A tryptophan lies among the loops near the start of a DUF285 domain-containing protein from the Mycoplasma mycoides group, in a stretch that also carries lysines, phenylalanines and an arginine. This protein is the target, and the binder is a 118-residue nanobody. Every structure and binding verdict here comes from computation, not experiment.

Target sequence: MSKVKSLYNTFAGAVSFNRNISNWVTSNVENMQGTFSRAKSFSQNLSKWDVKKVIITKDFNKEVQNTFGNENLPKFNISITYSK

Starting nanobody: QVQLVESGGGLVQPGGSLRLSCAASGFTISSNIVNWYRQVPGQGLEWVTSIFTDGETFYADSVKGRFTVSRDNPKSTVSLQMNSLKPEDTGVYYCMAFNPYSPEDTHWGQGTQVTVSS

In silico complex, binder last:
Amino acid sequence: MSKVKSLYNTFAGAVSFNRNISNWVTSNVENMQGTFSRAKSFSQNLSKWDVKKVIITKDFNKEVQNTFGNENLPKFNISITYSK
Amino acid sequence: QVQLVESGGGLVQPGGSLRLSCAASGFTISSNIVNWYRQVPGQGLEWVTSIFTDGETFYADSVKGRFTVSRDNPKSTVSLQMNSLKPEDTGVYYCMAFNPYSPEDTHWGQGTQVTVSS
Repeated sequence: MSKVKSLYNTFAGAVSFNRNISNWVTSNVENMQGTFSRAKSFSQNLSKWDVKKVIITKDFNKEVQNTFGNENLPKFNISITYSK
Repeated sequence: QVQLVESGGGLVQPGGSLRLSCAASGFTISSNIVNWYRQVPGQGLEWVTSIFTDGETFYADSVKGRFTVSRDNPKSTVSLQMNSLKPEDTGVYYCMAFNPYSPEDTHWGQGTQVTVSS
């Protein structure tokens, strides 16, 4: 089975997390589902993340669109979708 | 050849303690961020804690003050000390390790059951 390159739920619910992770290598990541879902304090600028291979964005910033959105988001080629 | 294996789960009474271990085989864990998740059947994964390569730690509010994550890079292990356990801590606990500078090498454990029941 080939490896899935995934940040699935990596910081989901991490309400105090706000470490600068803008220098992470993301060029092979395909799945960013829920990565910052409910990450209420996160506000770092991820607009330089390489997201060319990302195909799953569901709930990426669920419940924190007002604090982690706009210009700080990765420049996804597809829309972020939300469950419910 | 590369594996990440959890151990240390079991049945405990409320207020008890368990120590989980997450052991890397075929690689050293020193370049990896390690996350712990837990899952109740029929629900999604819940992030519990992260430990970064420099030793900085982050915890879900529901476990702060009760759980402590630590790493032993020479032994390629990460441990999760769980104290003051509650029934709501019941679930399958997974560790996941990834290198933030080469994330295609993400590794998941198979999980270890923790049951907190009176």

Numbering runs sequentially along each chain, with no antibody scheme. Each candidate makes replacements in the nanobody and is compared with the parent sequence, the best design up to that point.

If we swap in D54S, does the binder hold onto the target any differently?

Prediction: Yes, it loses hold. D54 in CDR2 forms a salt bridge with target R19, and the serine candidate has no reliable docked arrangement. A short, neutral side chain cannot supply the charge pairing, which probably explains the loss.

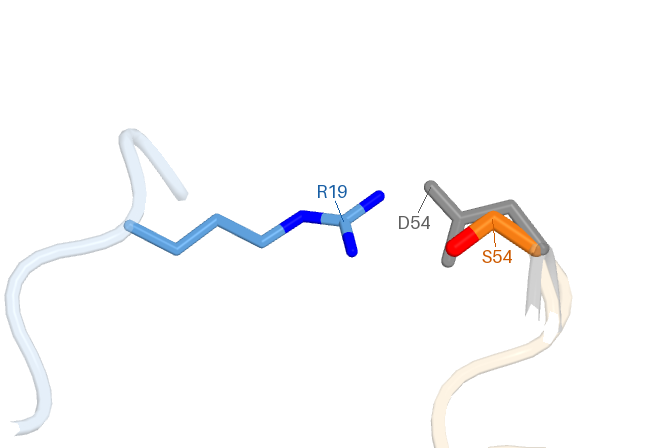
D54S laid onto the parent's pose beside target R19, with the old side chain gray, the new one orange and target residues blue. Only one of the repeated predictions is pictured each time, with dashes for its possible hydrogen bonds; the text follows the consensus of the predictions, so the two can differ.

Might F58G be expected to make binding tighter or poorer?

Prediction: Poorer. The ring of F58 in CDR2 rests against target F17 and R19. Glycine leaves no side chain to cover them, and the complex can no longer be modelled with confidence.

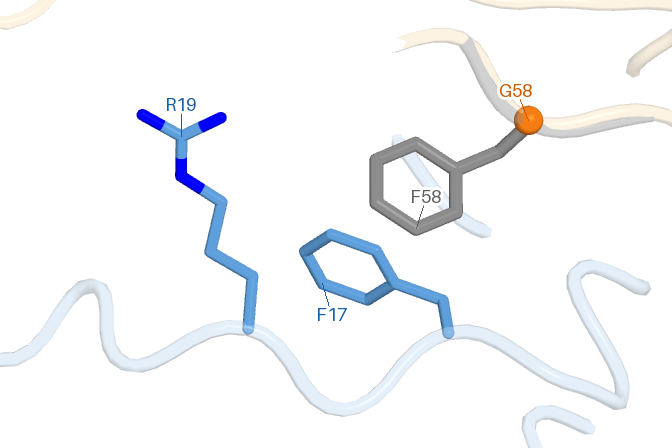
F58G laid onto the parent's pose, with target F17 and R19.

Is D105P harmful or helpful to the complex?

Prediction: Very helpful. D105 in CDR3 gives up its salt bridge with target K3, and proline lies against that lysine instead. Binder F98 now reaches target K5, while the backbones of binder N99 and L45 gain hydrogen bonds to target K5 and N9, respectively. Proline restricts backbone motion, so it may hold CDR3 in a shape that fits better. This candidate becomes the parent sequence.

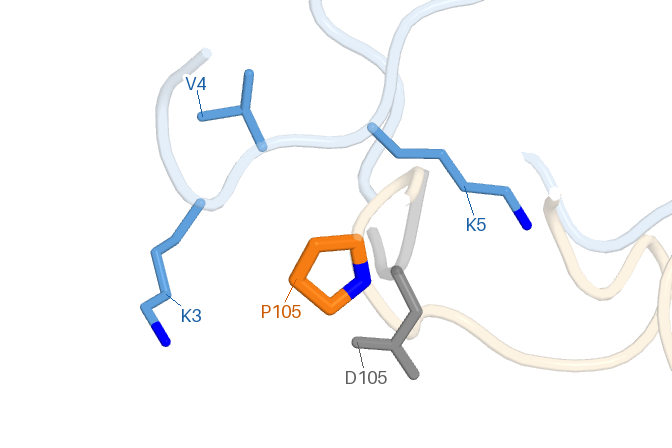
D105P with target K3, V4 and K5.

Does the candidate with I33L, F58Y and Y101L retain, exceed or fall short of the parent's binding?

Prediction: It retains it, and the parent stays. In CDR1, leucine 33 meets target W24 as isoleucine did. Tyrosine 58 keeps target F17 but not R19, and leucine 101 in CDR3 keeps target N23 but not W24. Binder N35 gains a hydrogen bond to the backbone of target T10, while binder W47 loses touch with that residue. The replacements may each be mild, or they may offset one another.

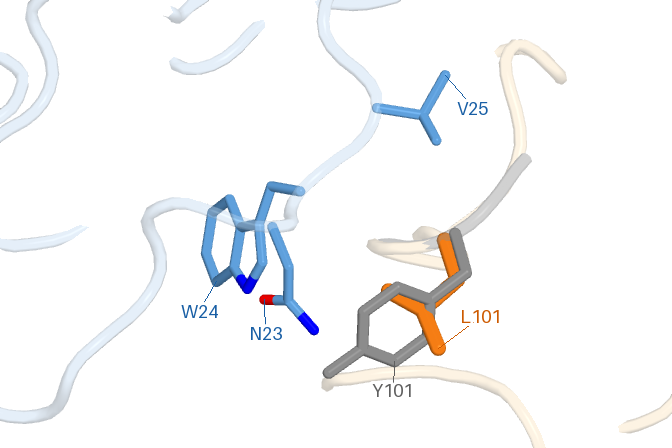
Y101L with target N23, W24 and V25.

Are I33L, G55S and F58Y together expected to be affinity-enhancing or affinity-reducing?

Prediction: Enhancing, and all three enter the parent sequence. Leucine 33 still meets target W24, tyrosine 58 covers both target F17 and R19, and position 55 in CDR2 has no lasting contact before or after. Binder P103 stops packing against target N28. These contacts do not explain the gain, and no single replacement can be credited.

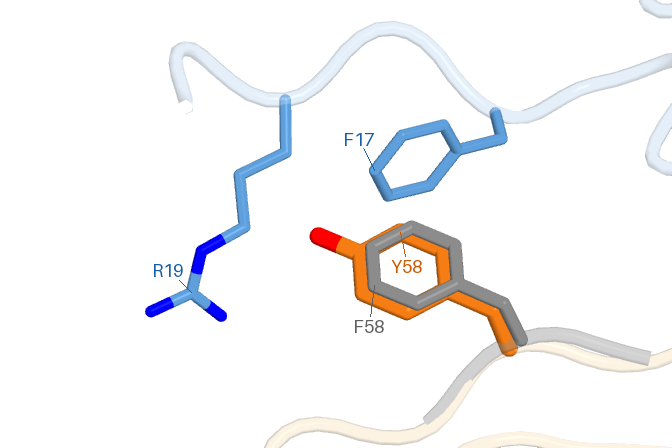
F58Y with target F17 and R19.

With Y101L, P103L and T106D in CDR3, does the binder's hold change?

Prediction: Yes, it weakens. Residue 101 moves from target W24 to N23. Leucine 103 touches target V25 and N28 but lacks the proline's backbone hydrogen bond to N28. Aspartate 106 meets target K5 and keeps a hydrogen bond to the backbone of target S6, yet loses the backbone pairing with target V4. Binder F98 and P105 also let go of target L7 and V4, respectively, suggesting that the loop as a whole sits less snugly.

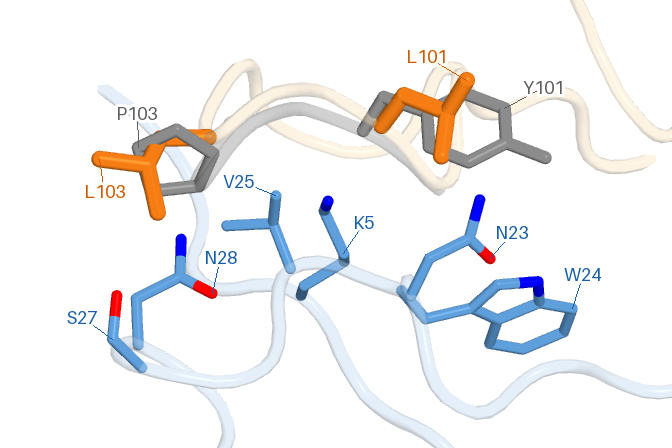
P103L and Y101L with target K5, N23, W24, V25, S27 and N28.

Might F98L, Y101L and P103L together be expected to bind better or more poorly?

Prediction: Much more poorly. F98 in CDR3 spans target K5, L7, T10 and W24, whereas leucine reaches only W24. Leucine 101 merely grazes target N23 and V25, and leucine 103 keeps V25 without the bond to N28. The backbone bonds from binder N99 and S102 to target K5 vanish too, as does binder L45's contact with target Y8. The blame cannot be divided among the three.

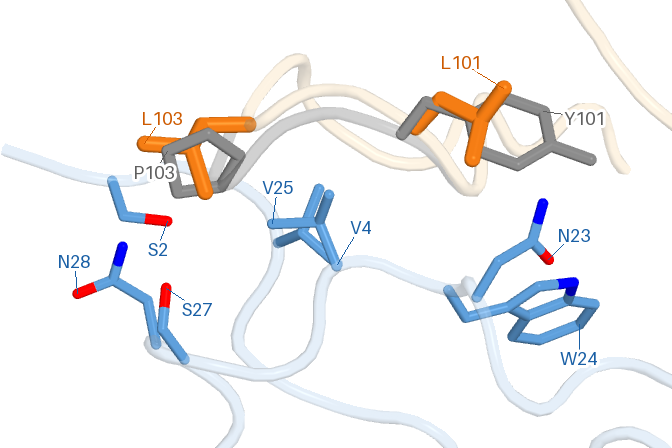
P103L and Y101L with target S2, V4, N23, W24, V25, S27 and N28.

Is F98I on its own harmful or helpful?

Prediction: Very harmful. Of the phenylalanine's partners, isoleucine retains only a faint touch on target L7. Binder N99 loses its bond to target K5, and binder P103 parts from target V25 and N28. Being hydrophobic is apparently not enough here: the reach and flat face of the ring seem to support the surrounding loop.

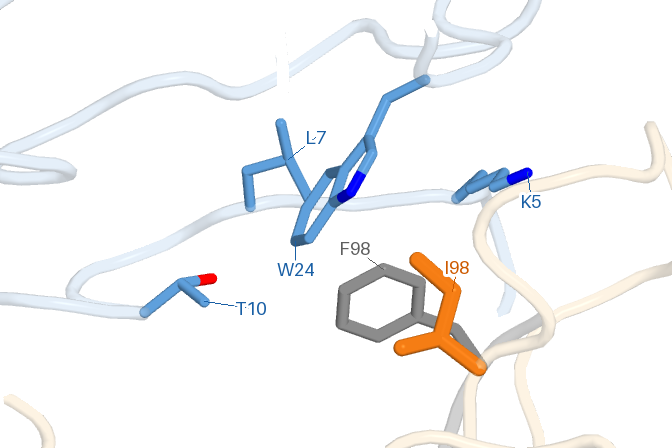
F98I with target K5, L7, T10 and W24.

Does the P100S candidate retain, exceed or fall short of the parent's binding?

Prediction: It falls far short. P100 in CDR3 lies against target W24 and pairs its backbone with that of target V25. With serine, no dependable pose emerges. Proline likely offers both a nonpolar surface for the tryptophan and a backbone already shaped for the hydrogen bond.

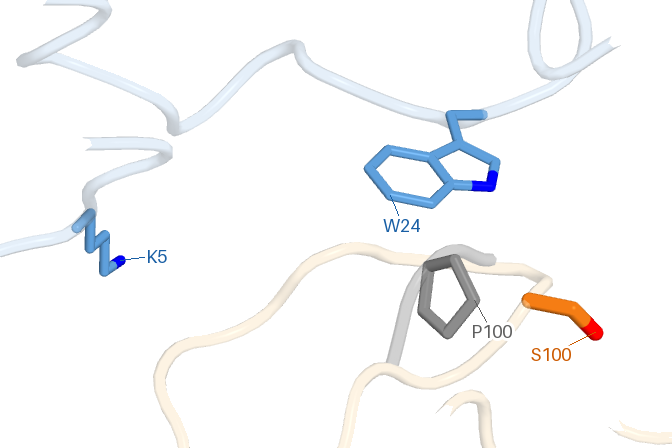
P100S with target K5 and W24.

Are F98R, Y101N and E104I together expected to enhance or reduce affinity?

Prediction: To reduce it sharply. The parent's F98 and Y101 both touch target W24, while E104 only brushes target K5. The candidate cannot be placed on the target with confidence. Trading two aromatic rings for polar groups, one of them positive and close to target K5, is a plausible cause, though the three effects are not separated.

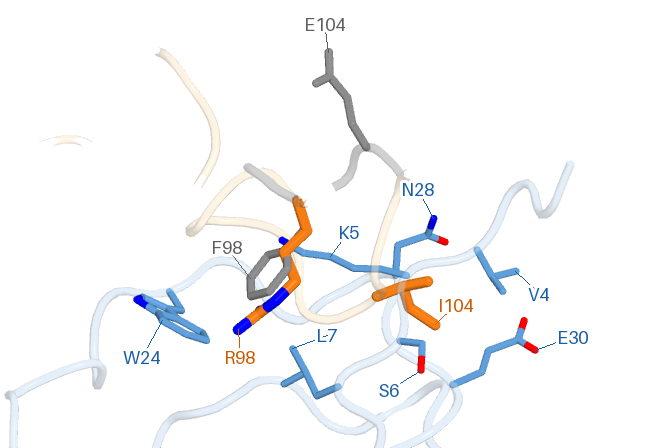
F98R and E104I laid onto the parent's pose, with target V4, K5, S6, L7, W24, N28 and E30.

If we swap in Y58W, does the binder hold on any differently?

Prediction: Not really, so tyrosine stays. The larger ring keeps target F17 and R19 and adds S16 and N18. Binder Y37 gains contact with target T10 and binder E56 packs against R19, but binder L45 loses target Y8 and N9. The position seems to accept several aromatic rings, with no net benefit from the extra size.

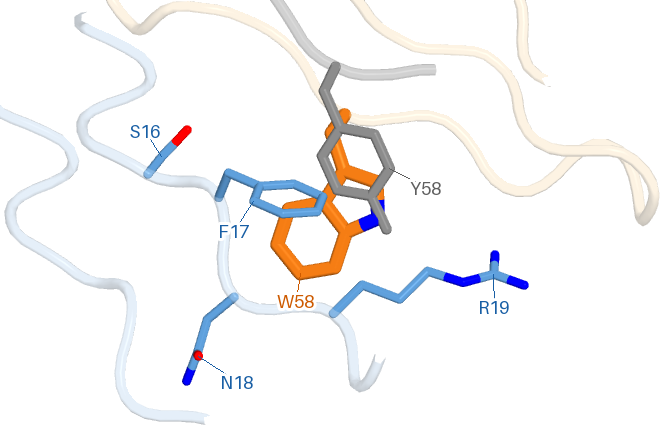
Y58W with target S16, F17, N18 and R19.

Might N35Q, F98M and P105M together be expected to tighten or weaken binding?

Prediction: To weaken it greatly. In the parent, N35 in CDR1 hydrogen-bonds to the backbone of target T10, F98 fills the space by target L7 and W24, and P105 rests on target K3 and V4. The candidate yields no trustworthy complex. All three new side chains are more flexible, which may spoil the fit, but none is tested alone.

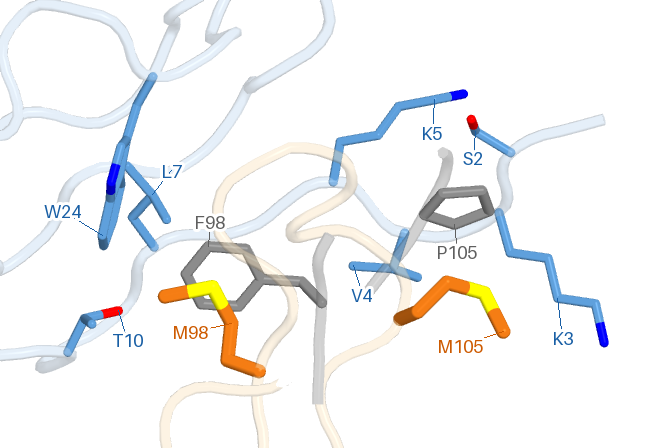
F98M and P105M with target S2, K3, V4, K5, L7, T10 and W24.

Is S102L harmful or helpful to the complex?

Prediction: Very harmful. S102 in CDR3 hydrogen-bonds to target K5 through its backbone, and the leucine candidate has no convincing pose. Leucine has the same backbone atoms, so that contact alone does not explain the result. Its bulk may crowd the loop or change how it turns.

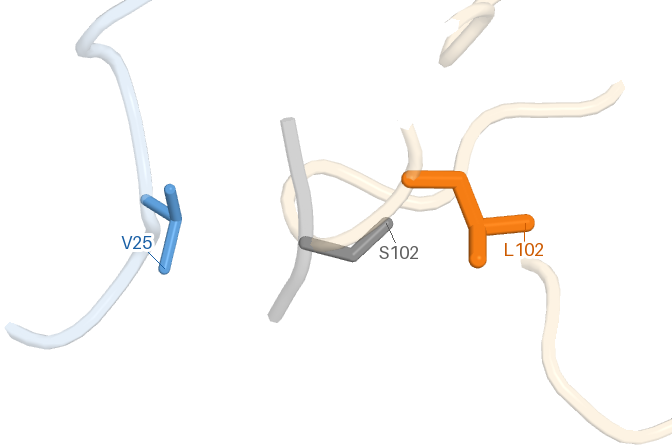
S102L laid onto the parent's pose, with target V25.

Does the P105D candidate retain, exceed or fall short of the parent's binding?

Prediction: It falls far short. Proline lies against target K3 and V4, whereas the restored aspartate makes no stable contact, not even its original salt bridge. Binder Y37 gains a bond to the backbone of target T10, but the contacts that arrived with D105P, from binder L45, F98 and N99, all disappear. The reversal supports the idea that this proline organizes the interface beyond its own neighbors.

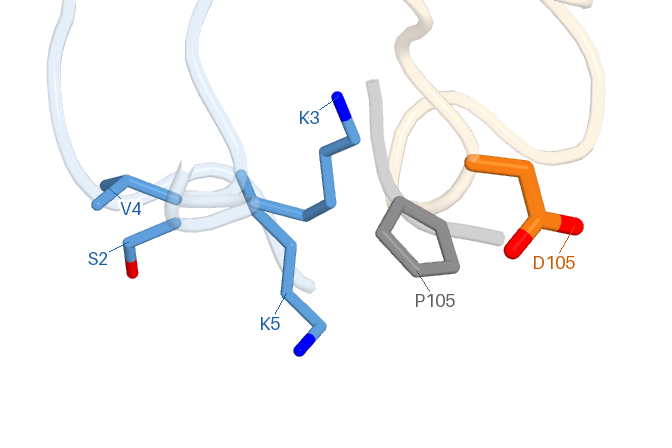
P105D with target S2, K3, V4 and K5.

Is T106S expected to be affinity-enhancing or affinity-reducing?

Prediction: Enhancing, and serine joins the parent sequence. Both residues pair backbone to backbone with target V4 and hydrogen-bond to the backbone of target S6, so the contacts do not account for the gain. Serine keeps the hydroxyl and drops a methyl group, perhaps easing a close fit.

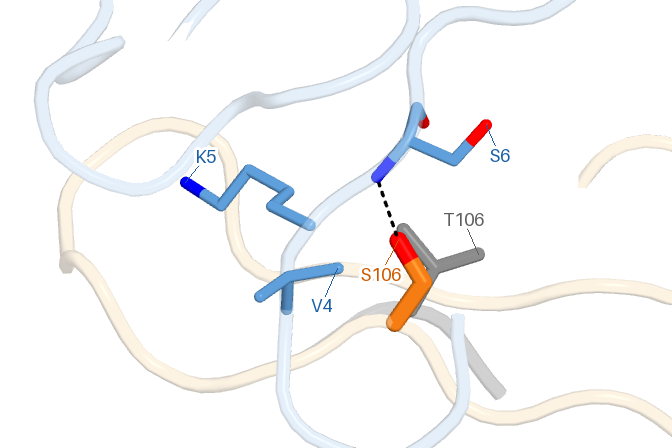
T106S with target V4, K5 and S6.

With E56K swapped in, does the binder's hold change?

Prediction: Yes, it loses much of its hold. E56 in CDR2 joins D54 in forming salt bridges with target R19. Lysine puts a positive charge beside that arginine, and no credible pose remains. Attraction has probably turned into repulsion.

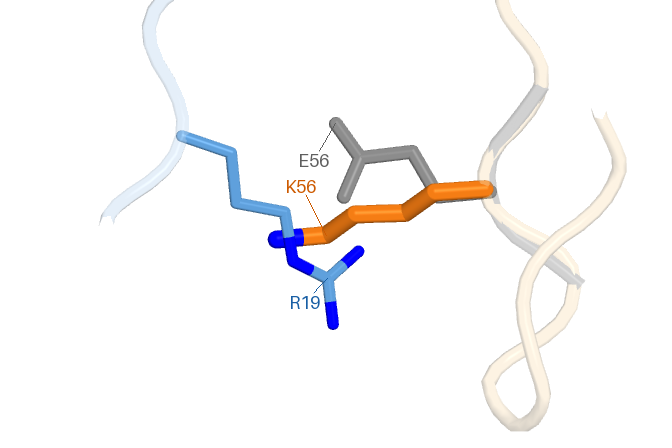
E56K laid onto the parent's pose, with target R19.

Might Y101E be expected to bind more tightly or more poorly?

Prediction: Far more poorly. Tyrosine rests on target W24, while glutamate hardly reaches target V25. In the framework, binder Y37 loses target Y8 and N9, and binder W47 loses its bond to target T10. Since leucine at 101 appears in an earlier candidate with unchanged predicted binding, the trouble may be a charge beside a nonpolar patch as much as the missing ring.

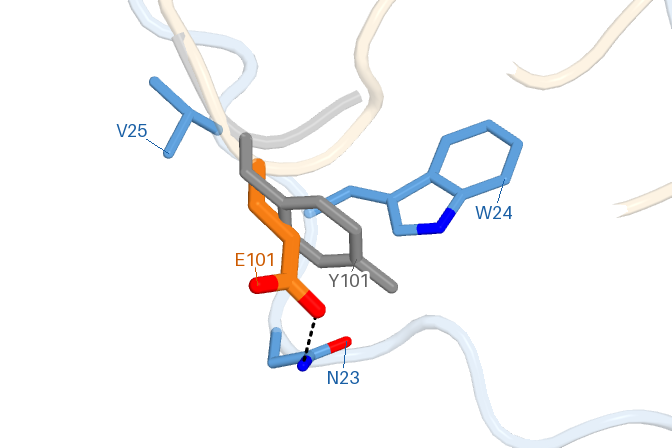
Y101E with target N23, W24 and V25.

Is F98L on its own harmful or helpful?

Prediction: Harmful, so phenylalanine stays. Leucine keeps target W24 but gives up K5 and L7. Binder N35 and Y37 gain bonds to the backbone of target T10, and binder Y59 gains one to target S16, while binder Y37 and L45 lose contacts around target Y8 and N9. The rearrangement apparently does not make up for the lost reach of the ring.

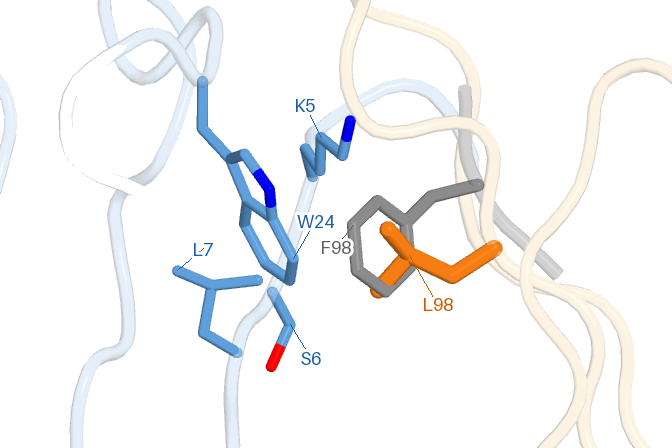
F98L with target K5, S6, L7 and W24.

The best design overall carries I33L, G55S, F58Y, D105P and T106S. It is predicted to bind far better than the starting nanobody, with a confidently modelled interface.

Final nanobody: QVQLVESGGGLVQPGGSLRLSCAASGFTISSNLVNWYRQVPGQGLEWVTSIFTDSETYYADSVKGRFTVSRDNPKSTVSLQMNSLKPEDTGVYYCMAFNPYSPEPSHWGQGTQVTVSS

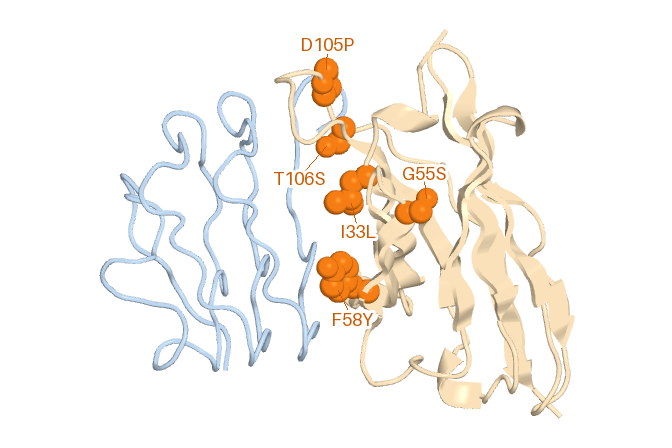
The final complex, with the target pale blue, the binder pale orange and the side chains that differ from the start as orange spheres.

What does this target want from a binder?

The predictions favor a nonpolar surround for target W24, supplied by binder L33, F52, F98, P100 and Y101. Phenylalanine at 98, which also reaches target K5 and L7, fares better than anything else tried there. Around target R19 they favor acidic side chains at binder 54 and 56, with an aromatic ring at 58 that also covers target F17. Framework residues Y37, L45 and W47 meet the target's stretch from Y8 to A14 throughout the final model, though none is varied.

In CDR3, the predictions favor prolines at 100 and 105 and small serines at 102 and 106, in a loop whose backbone hydrogen-bonds to target V4, K5, V25 and N28. They disfavor removing or reversing the negative charge near R19, stripping the ring from 58 or 98, putting glutamate at 101 or leucine at 102, and trading the proline at 105 for an aspartate, even with a target lysine close by.